Tuning a minibinder against a GCN5-related N-acetyltransferase

The starting design is a 66-residue minibinder that rests its second and third helices against a largely acidic surface of its target, a GCN5-related N-acetyltransferase. All structures and effects on binding described here are computed, not measured in a laboratory.

Target sequence: MKVVHVNAEAQRNACLARLCAEVYGQEAGLTPLVVFTGTCSVFFPQEAARLFAAVDGQGKPQALALLVLDEEGEGMAVTHACALDQADAQQRLISELTLKAPLRVEVDNAEQEAFYQKSGIKRWFGGVDGKRIGLGARHPAKSIRELAPTLVLDEALILRRFKHDPKAFEAAKQAFLKGLNDFPQSL

Starting design: MSEAAKEFLAAFERMLQSMTLEELNKEIVAVRHGKAEYGGLSPEIHEVFKAMMRLTYKRIREVQRQ

A model of the two together, with the target as the first chain:
Amino acid sequence: MKVVHVNAEAQRNACLARLCAEVYGQEAGLTPLVVFTGTCSVFFPQEAARLFAAVDGQGKPQALALLVLDEEGEGMAVTHACALDQADAQQRLISELTLKAPLRVEVDNAEQEAFYQKSGIKRWFGGVDGKRIGLGARHPAKSIRELAPTLVLDEALILRRFKHDPKAFEAAKQAFLKGLNDFPQSL
Amino acid sequence: MSEAAKEFLAAFERMLQSMTLEELNKEIVAVRHGKAEYGGLSPEIHEVFKAMMRLTYKRIREVQRQ
């Protein structure tokens, strides 16, 4: 299994659309579209996010992850990740990324923490509101005080723009659906 | 942080006020690349680049809300 930085625009958008569809359930409403649109229109032009795939020996995607910078450029948070056909591919993807990037993760429960510990994220701290933060070996912070906030999308602003600009809303929906239809069989 | 570094950051923040969103998007990329290239030369230079990133993202958020 091999890790690929998916940077070509069409492939990156297709993988991002699939990632959003895999991570969010039916109860999420427009959230997958909002995250897709904001990542493409805000994060990618700023080089604030990178999309990675784990691929098999034939180049078929088996896991996806989106990494987002913090406000100081010191670390990258795994904000979204999924497995596709092979259930263990997500853990293997995170394991490889830990070796290559200054990873940060935020988890809500012990099961998530155990997953990332098994993936090689060994330094853990108490965060805000009972969340825990894990840092990979390449992350330079030595304490919670050294962490800058991870960049976030203003989802409410994006939703407001969809409501006030029907053409933008339709274009976003078409781009998302195109991404889903164009999901690559080989990277 | 030295007084010279503080004066530089104040001037940098003032310069950001005249930029459009398109210019700010290019600026944040340039700051990050500069940090990658020069941020390891000293602890002060590293801190200056971190602050420049914070100030640039702060300004981007202000412009996006307008």

Helix 2 of the binder lies across the target's Q46 and E47. Helix 3 follows the target loop carrying E71, E72, G73 and E74, and reaches the target's D154 near its end. Each trial is compared with the reference, the best design so far.

Trial 1 makes K50F in helix 3, where the lysine lies against the target's E72 and E74 and forms a salt bridge with E72. By the model's reckoning, the variant is a far weaker binder than the reference. The phenylalanine touches only E72, and helix 2 loses polar contacts with the target's E47. An uncharged ring probably suits this acidic loop poorly.

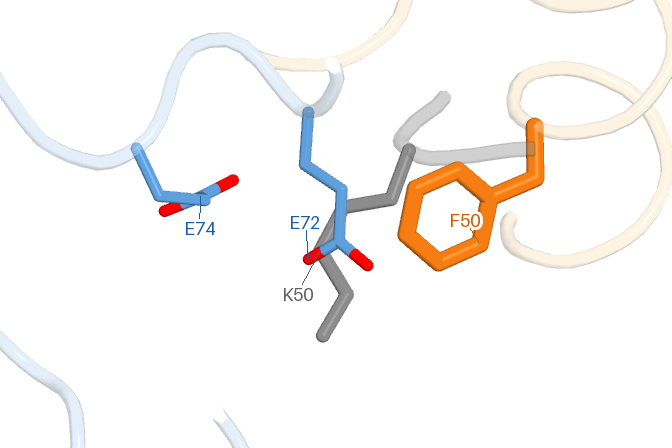
K50F beside target E72 and E74, with the old side chain gray, the new one orange and target residues blue. Only one of the repeated predictions is pictured each time, with dashes for its possible hydrogen bonds; the text counts only contacts that most of the models share.

Trial 2 combines N25G in helix 2 with Q64L in helix 3. N25 hydrogen-bonds to the target's Q46, and the backbone of Q64 to its R161. Once both are introduced, the predicted interaction weakens. Glycine makes no lasting contact and leucine only grazes the target's L157, so either substitution could be responsible.

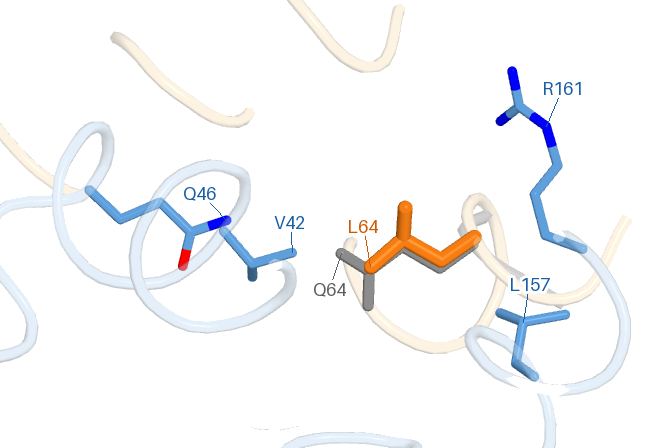
Q64L with target V42, Q46, L157 and R161.

Trial 3 makes A5G in helix 1, at a position with no regular target contact. Under this variant, binding is expected to be favoured, and A5G enters the reference. The glycine also stays clear of the target, so the contacts do not explain the gain.

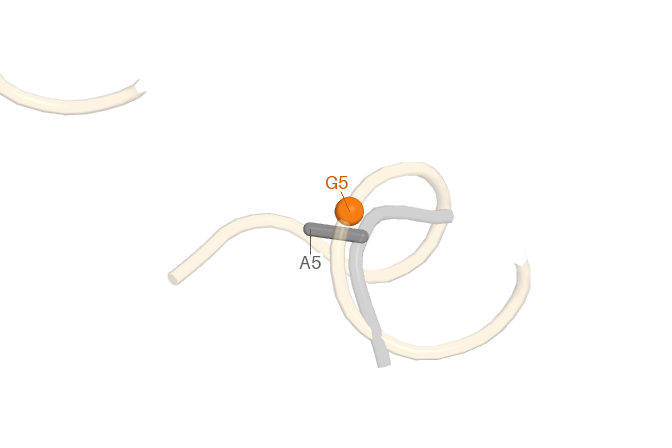
A5G, with no target residue near enough to draw.

Trial 4 pairs H46R and M53L in helix 3. H46 hydrogen-bonds to the target's E74, while M53 rests on its E72 and G73. The model rates this variant a weaker binder. Arginine forms a salt bridge with E74, but leucine loses G73, and the binder's contacts around target E47 rearrange. Branched leucine may follow the loop less well than methionine, though its effect is not isolated.

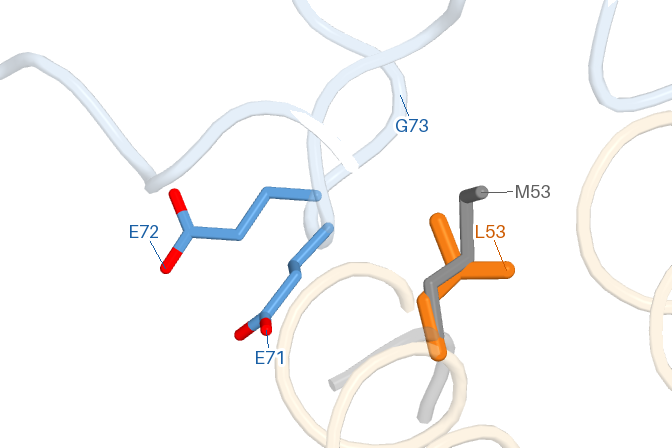
M53L with target E71, E72 and G73.

Trial 5 makes N25T, replacing the asparagine that touches and hydrogen-bonds to the target's Q46. With it in place, the modelled interaction is about the same, and the reference stands. Threonine gives up the hydrogen bond but sits against both P45 and Q46 of the target, plausibly an even trade.

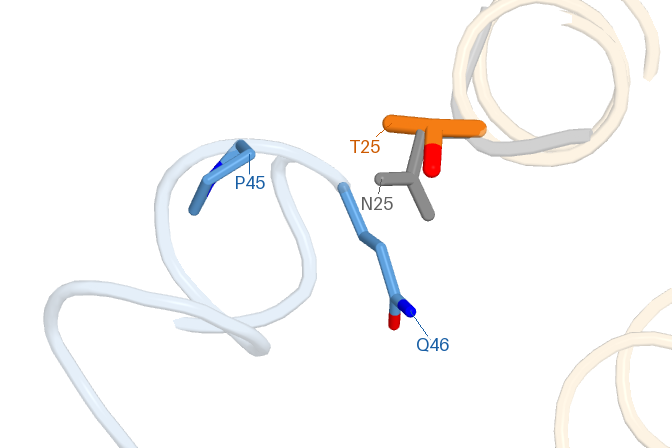
N25T with target P45 and Q46.

Trial 6 combines K50R and R54Y. The binder's K50 touches the target's E72 and E74, while R54, a turn further along helix 3, forms a salt bridge with E72 and a backbone hydrogen bond with E71. Binding is predicted to be strongly disfavoured. The new arginine pairs with E72, but the tyrosine has no stable contact. Losing the hold of R54 is a likely cause.

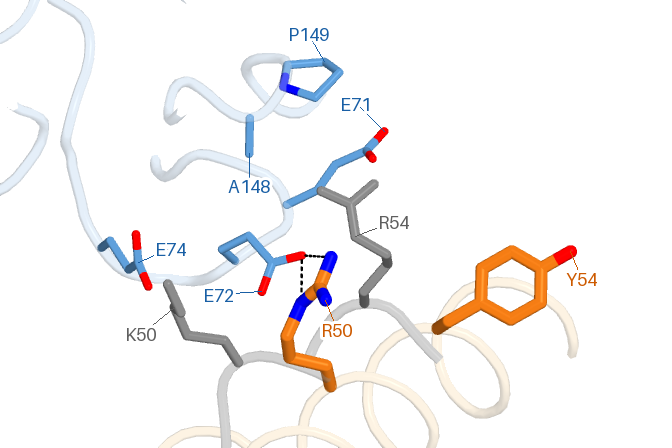
K50R and R54Y with target E71, E72, E74, A148 and P149.

Trial 7 pairs K35R with R54Q. From helix 2, K35 hydrogen-bonds to the backbone of the target's G73 and forms a salt bridge with E74, while R54 holds E71 and E72. In the model, this is a much weaker binder. R35 pairs with the target's E72 and E74, and its backbone partner shifts from G73 to E72. Q54 disengages. Either change could loosen the grip on the loop.

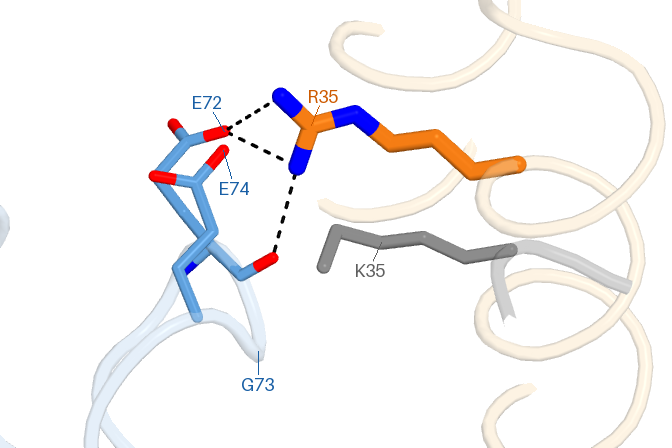
K35R with target E72, G73 and E74.

Trial 8 makes K35Q alone, replacing the lysine that links to the target's G73 and E74. Once it is introduced, the computed interaction weakens sharply. Glutamine hydrogen-bonds to the backbone of target E72 instead and cannot form a salt bridge. This suggests that the lysine's charge, its bond to G73, or both matter greatly.

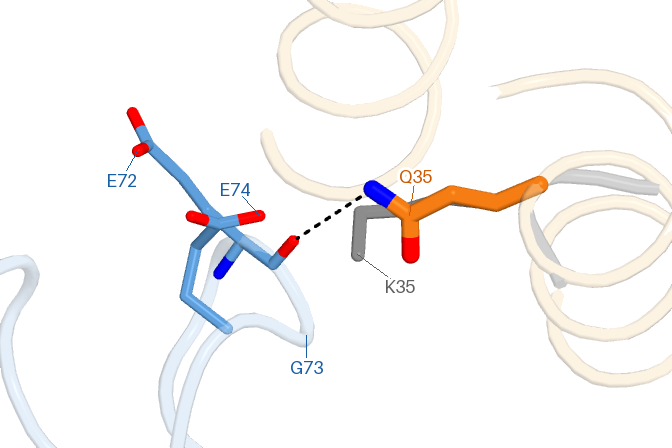
K35Q with target E72, G73 and E74.

Trial 9 combines H46Y and M53R, changing the histidine bonded to the target's E74 and the methionine lying over its E72 and G73. Under this variant, interaction is expected to be heavily disfavoured. The model cannot place the binder reliably, so there are no new contacts to interpret. Adding positive charge near an acidic loop does not guarantee a gain.

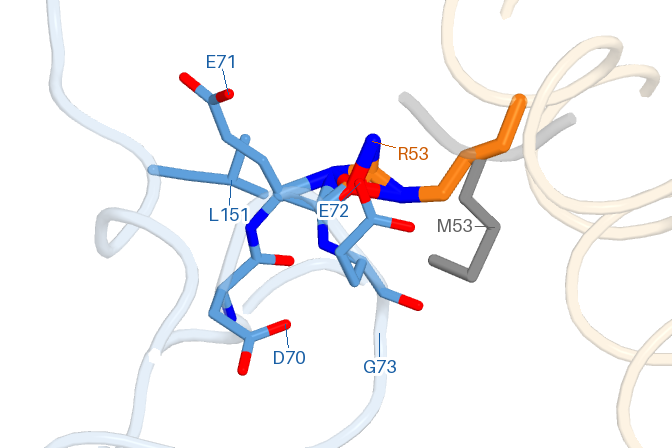
M53R with target D70, E71, E72, G73 and L151.

Trial 10 joins K50R to Y57W in helix 3. The lysine touches the target's E72 and E74, and the tyrosine its E71 and L151. By the model's reckoning, the variant binds far more weakly. Arginine adds a salt bridge with E72 and tryptophan also reaches the target's Q46 and A48, while the binder's R54 stops packing against E72. The larger side chains may disturb the fit despite touching more of the target.

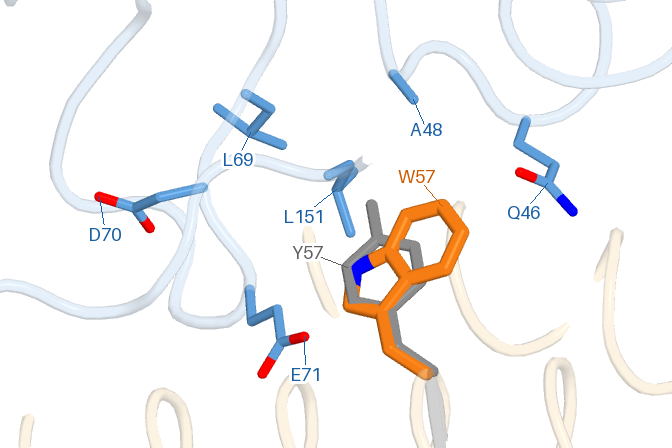
Y57W with target Q46, A48, L69, D70, E71 and L151.

Trial 11 makes N25T and G34A in helix 2. N25 bonds to the target's Q46, and G34 has no lasting target contact. With both introduced, the predicted interaction strengthens, and the pair joins A5G in the reference. T25 again rests on the target's P45 and Q46, A34 stays off the interface, and the binder's R32 now touches target L69. Since N25T alone changed little, G34A appears to matter, perhaps because alanine steadies a helix better than glycine.

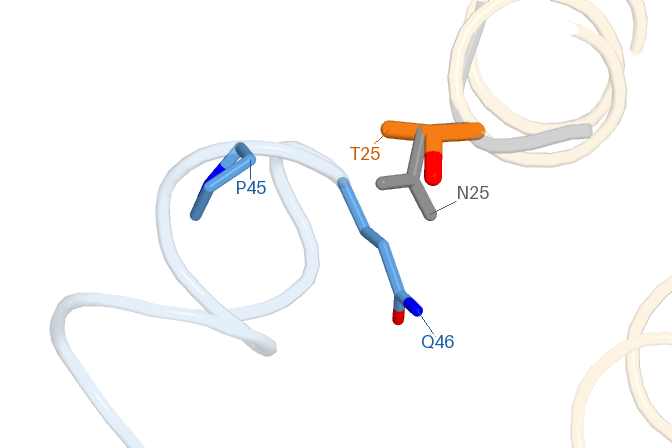
N25T with target P45 and Q46.

Trial 12 combines H46R and R65S. H46 hydrogen-bonds to the target's E74, and R65, near the end of helix 3, forms a salt bridge with its D154. Binding is predicted to be disfavoured. R46 pairs with E74, while serine leaves D154 behind. The lost bridge may be the cost, but H46R has now appeared in two poorer variants and could contribute.

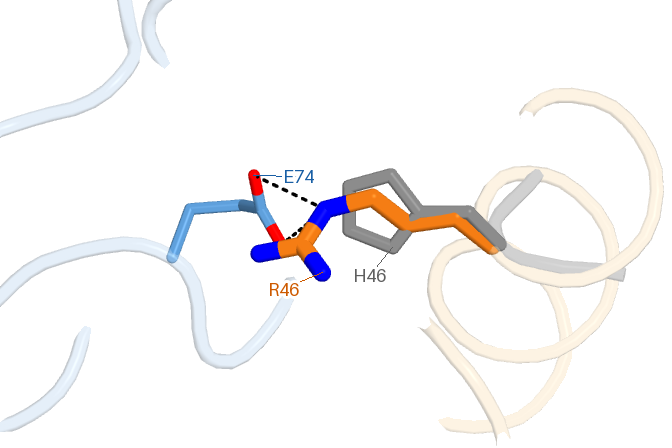
H46R with target E74.

Trial 13 makes K35R and R54K, exchanging the basic residues that hold the target's G73 and E74 and its E71 and E72, respectively. The model judges this a far weaker binder. Both salt bridges survive, but R35 bonds to the backbone of E72 rather than G73, and K54 lacks the backbone bond to E71. Because charge is conserved, side-chain shape and hydrogen-bond geometry are the likely explanation.

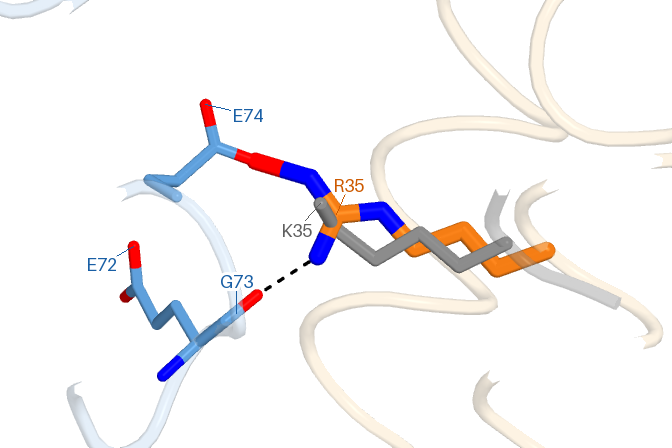
K35R with target E72, G73 and E74.

Trial 14 pairs K50R with R61K in helix 3. K50 lies against the target's E72 and E74, and R61 forms a salt bridge with its E71. After these substitutions, the modelled interaction persists much as before, and the reference is kept. K61 retains its bridge and the new arginine adds one to E72, though the binder's R32 and R54 lose some packing. These positions seem to accept either basic residue, which points toward R54Y and Y57W in the earlier losses involving K50R.

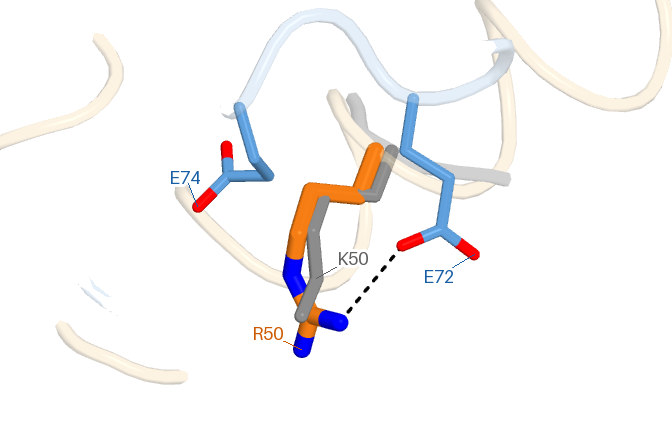
K50R with target E72 and E74.

Trial 15 makes A11R in helix 1 and A36E in helix 2, where neither alanine has a regular target contact. Under this variant, interaction is expected to be favoured, and both substitutions are carried forward. Neither new side chain engages the target, so the contacts offer no explanation, and the credit cannot be divided.

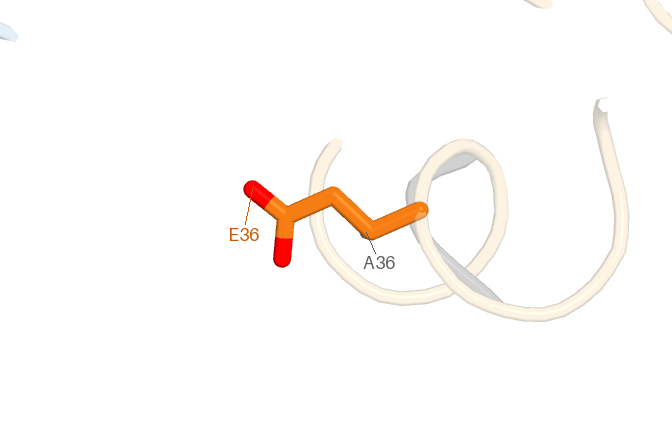
A36E, with no target residue near enough to draw.

Trial 16 makes K35V, again at the lysine bound to the target's G73 and E74. The variant is computed to be a much weaker binder. Valine makes no stable contact, and the binder's R54 loses its backbone bond to target E71. A short, nonpolar side chain presumably has neither the reach nor the chemistry for this loop.

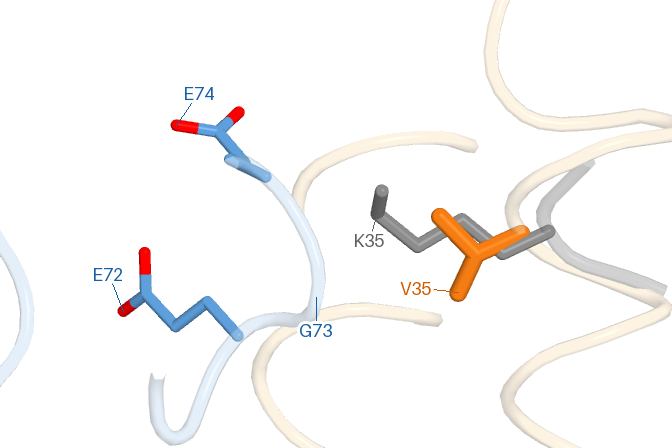
K35V with target E72, G73 and E74.

Trial 17 combines K50Y and Q64E. K50 sits against the target's E72 and E74, while Q64 in this reference only brushes its V42, Q46, L157 and R161. Once both are introduced, the predicted interaction weakens greatly. Tyrosine hydrogen-bonds to E72 but leaves E74, and the backbone of E64 bonds to R161. The binder's K35 also loses its bond to target G73. The resemblance to K50F suggests that the aromatic ring is at fault, although Q64E may share the blame.

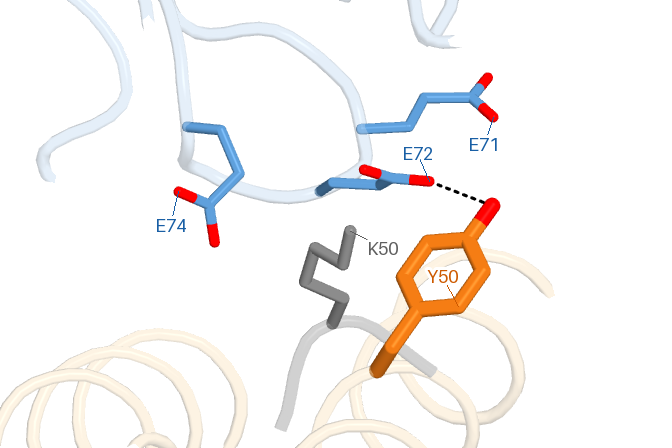
K50Y with target E71, E72 and E74.

Trial 18 makes R32F in helix 2. The arginine forms a salt bridge with the target's E47 but also lies near the like charge of the target's R50. Binding is expected to be essentially unaffected, so the reference stays. Phenylalanine settles against the target's L69 and G73. New packing and relief from repulsion may offset the lost bridge.

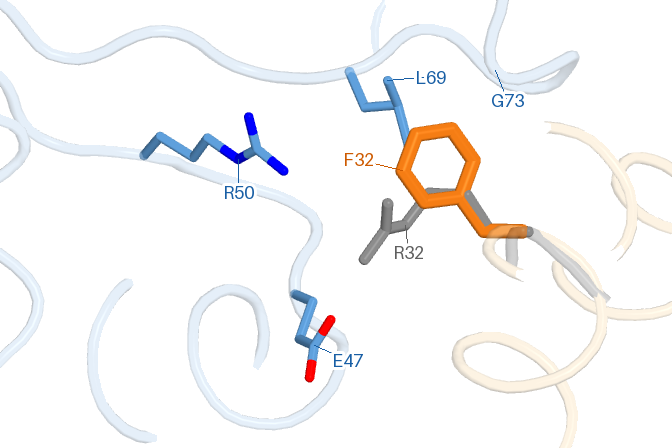
R32F with target E47, R50, L69 and G73.

The best design is that of trial 15, which carries A5G, A11R, N25T, G34A and A36E. It is predicted to bind far better than the start, with a confidently modelled interface.

Final design: MSEAGKEFLARFERMLQSMTLEELTKEIVAVRHAKEEYGGLSPEIHEVFKAMMRLTYKRIREVQRQ

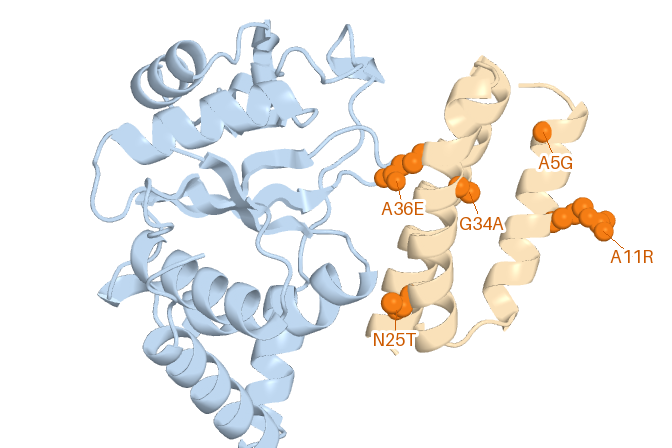
The final complex, with the target pale blue, the binder pale orange and side chains that differ from the start as orange spheres.

The predictions favour a binder that meets the target's E71 to E74 loop with precisely placed positive charges: lysine at binder position 35, arginine at 54, and a basic residue at both 50 and 61. Around these, they favour keeping H46, M53, Y57 and R65, although each was changed only alongside another residue. On helix 2, T25, I28, V29 and H33 cover the target's P45 to E47, and position 32 accepts either arginine or phenylalanine.

The modelled gains come with substitutions mostly outside the interface, leaving its main contacts intact. The changes to avoid are replacing K35 or R54, even with charge conserved, putting an aromatic ring at binder position 50, and probably enlarging Y57 to tryptophan.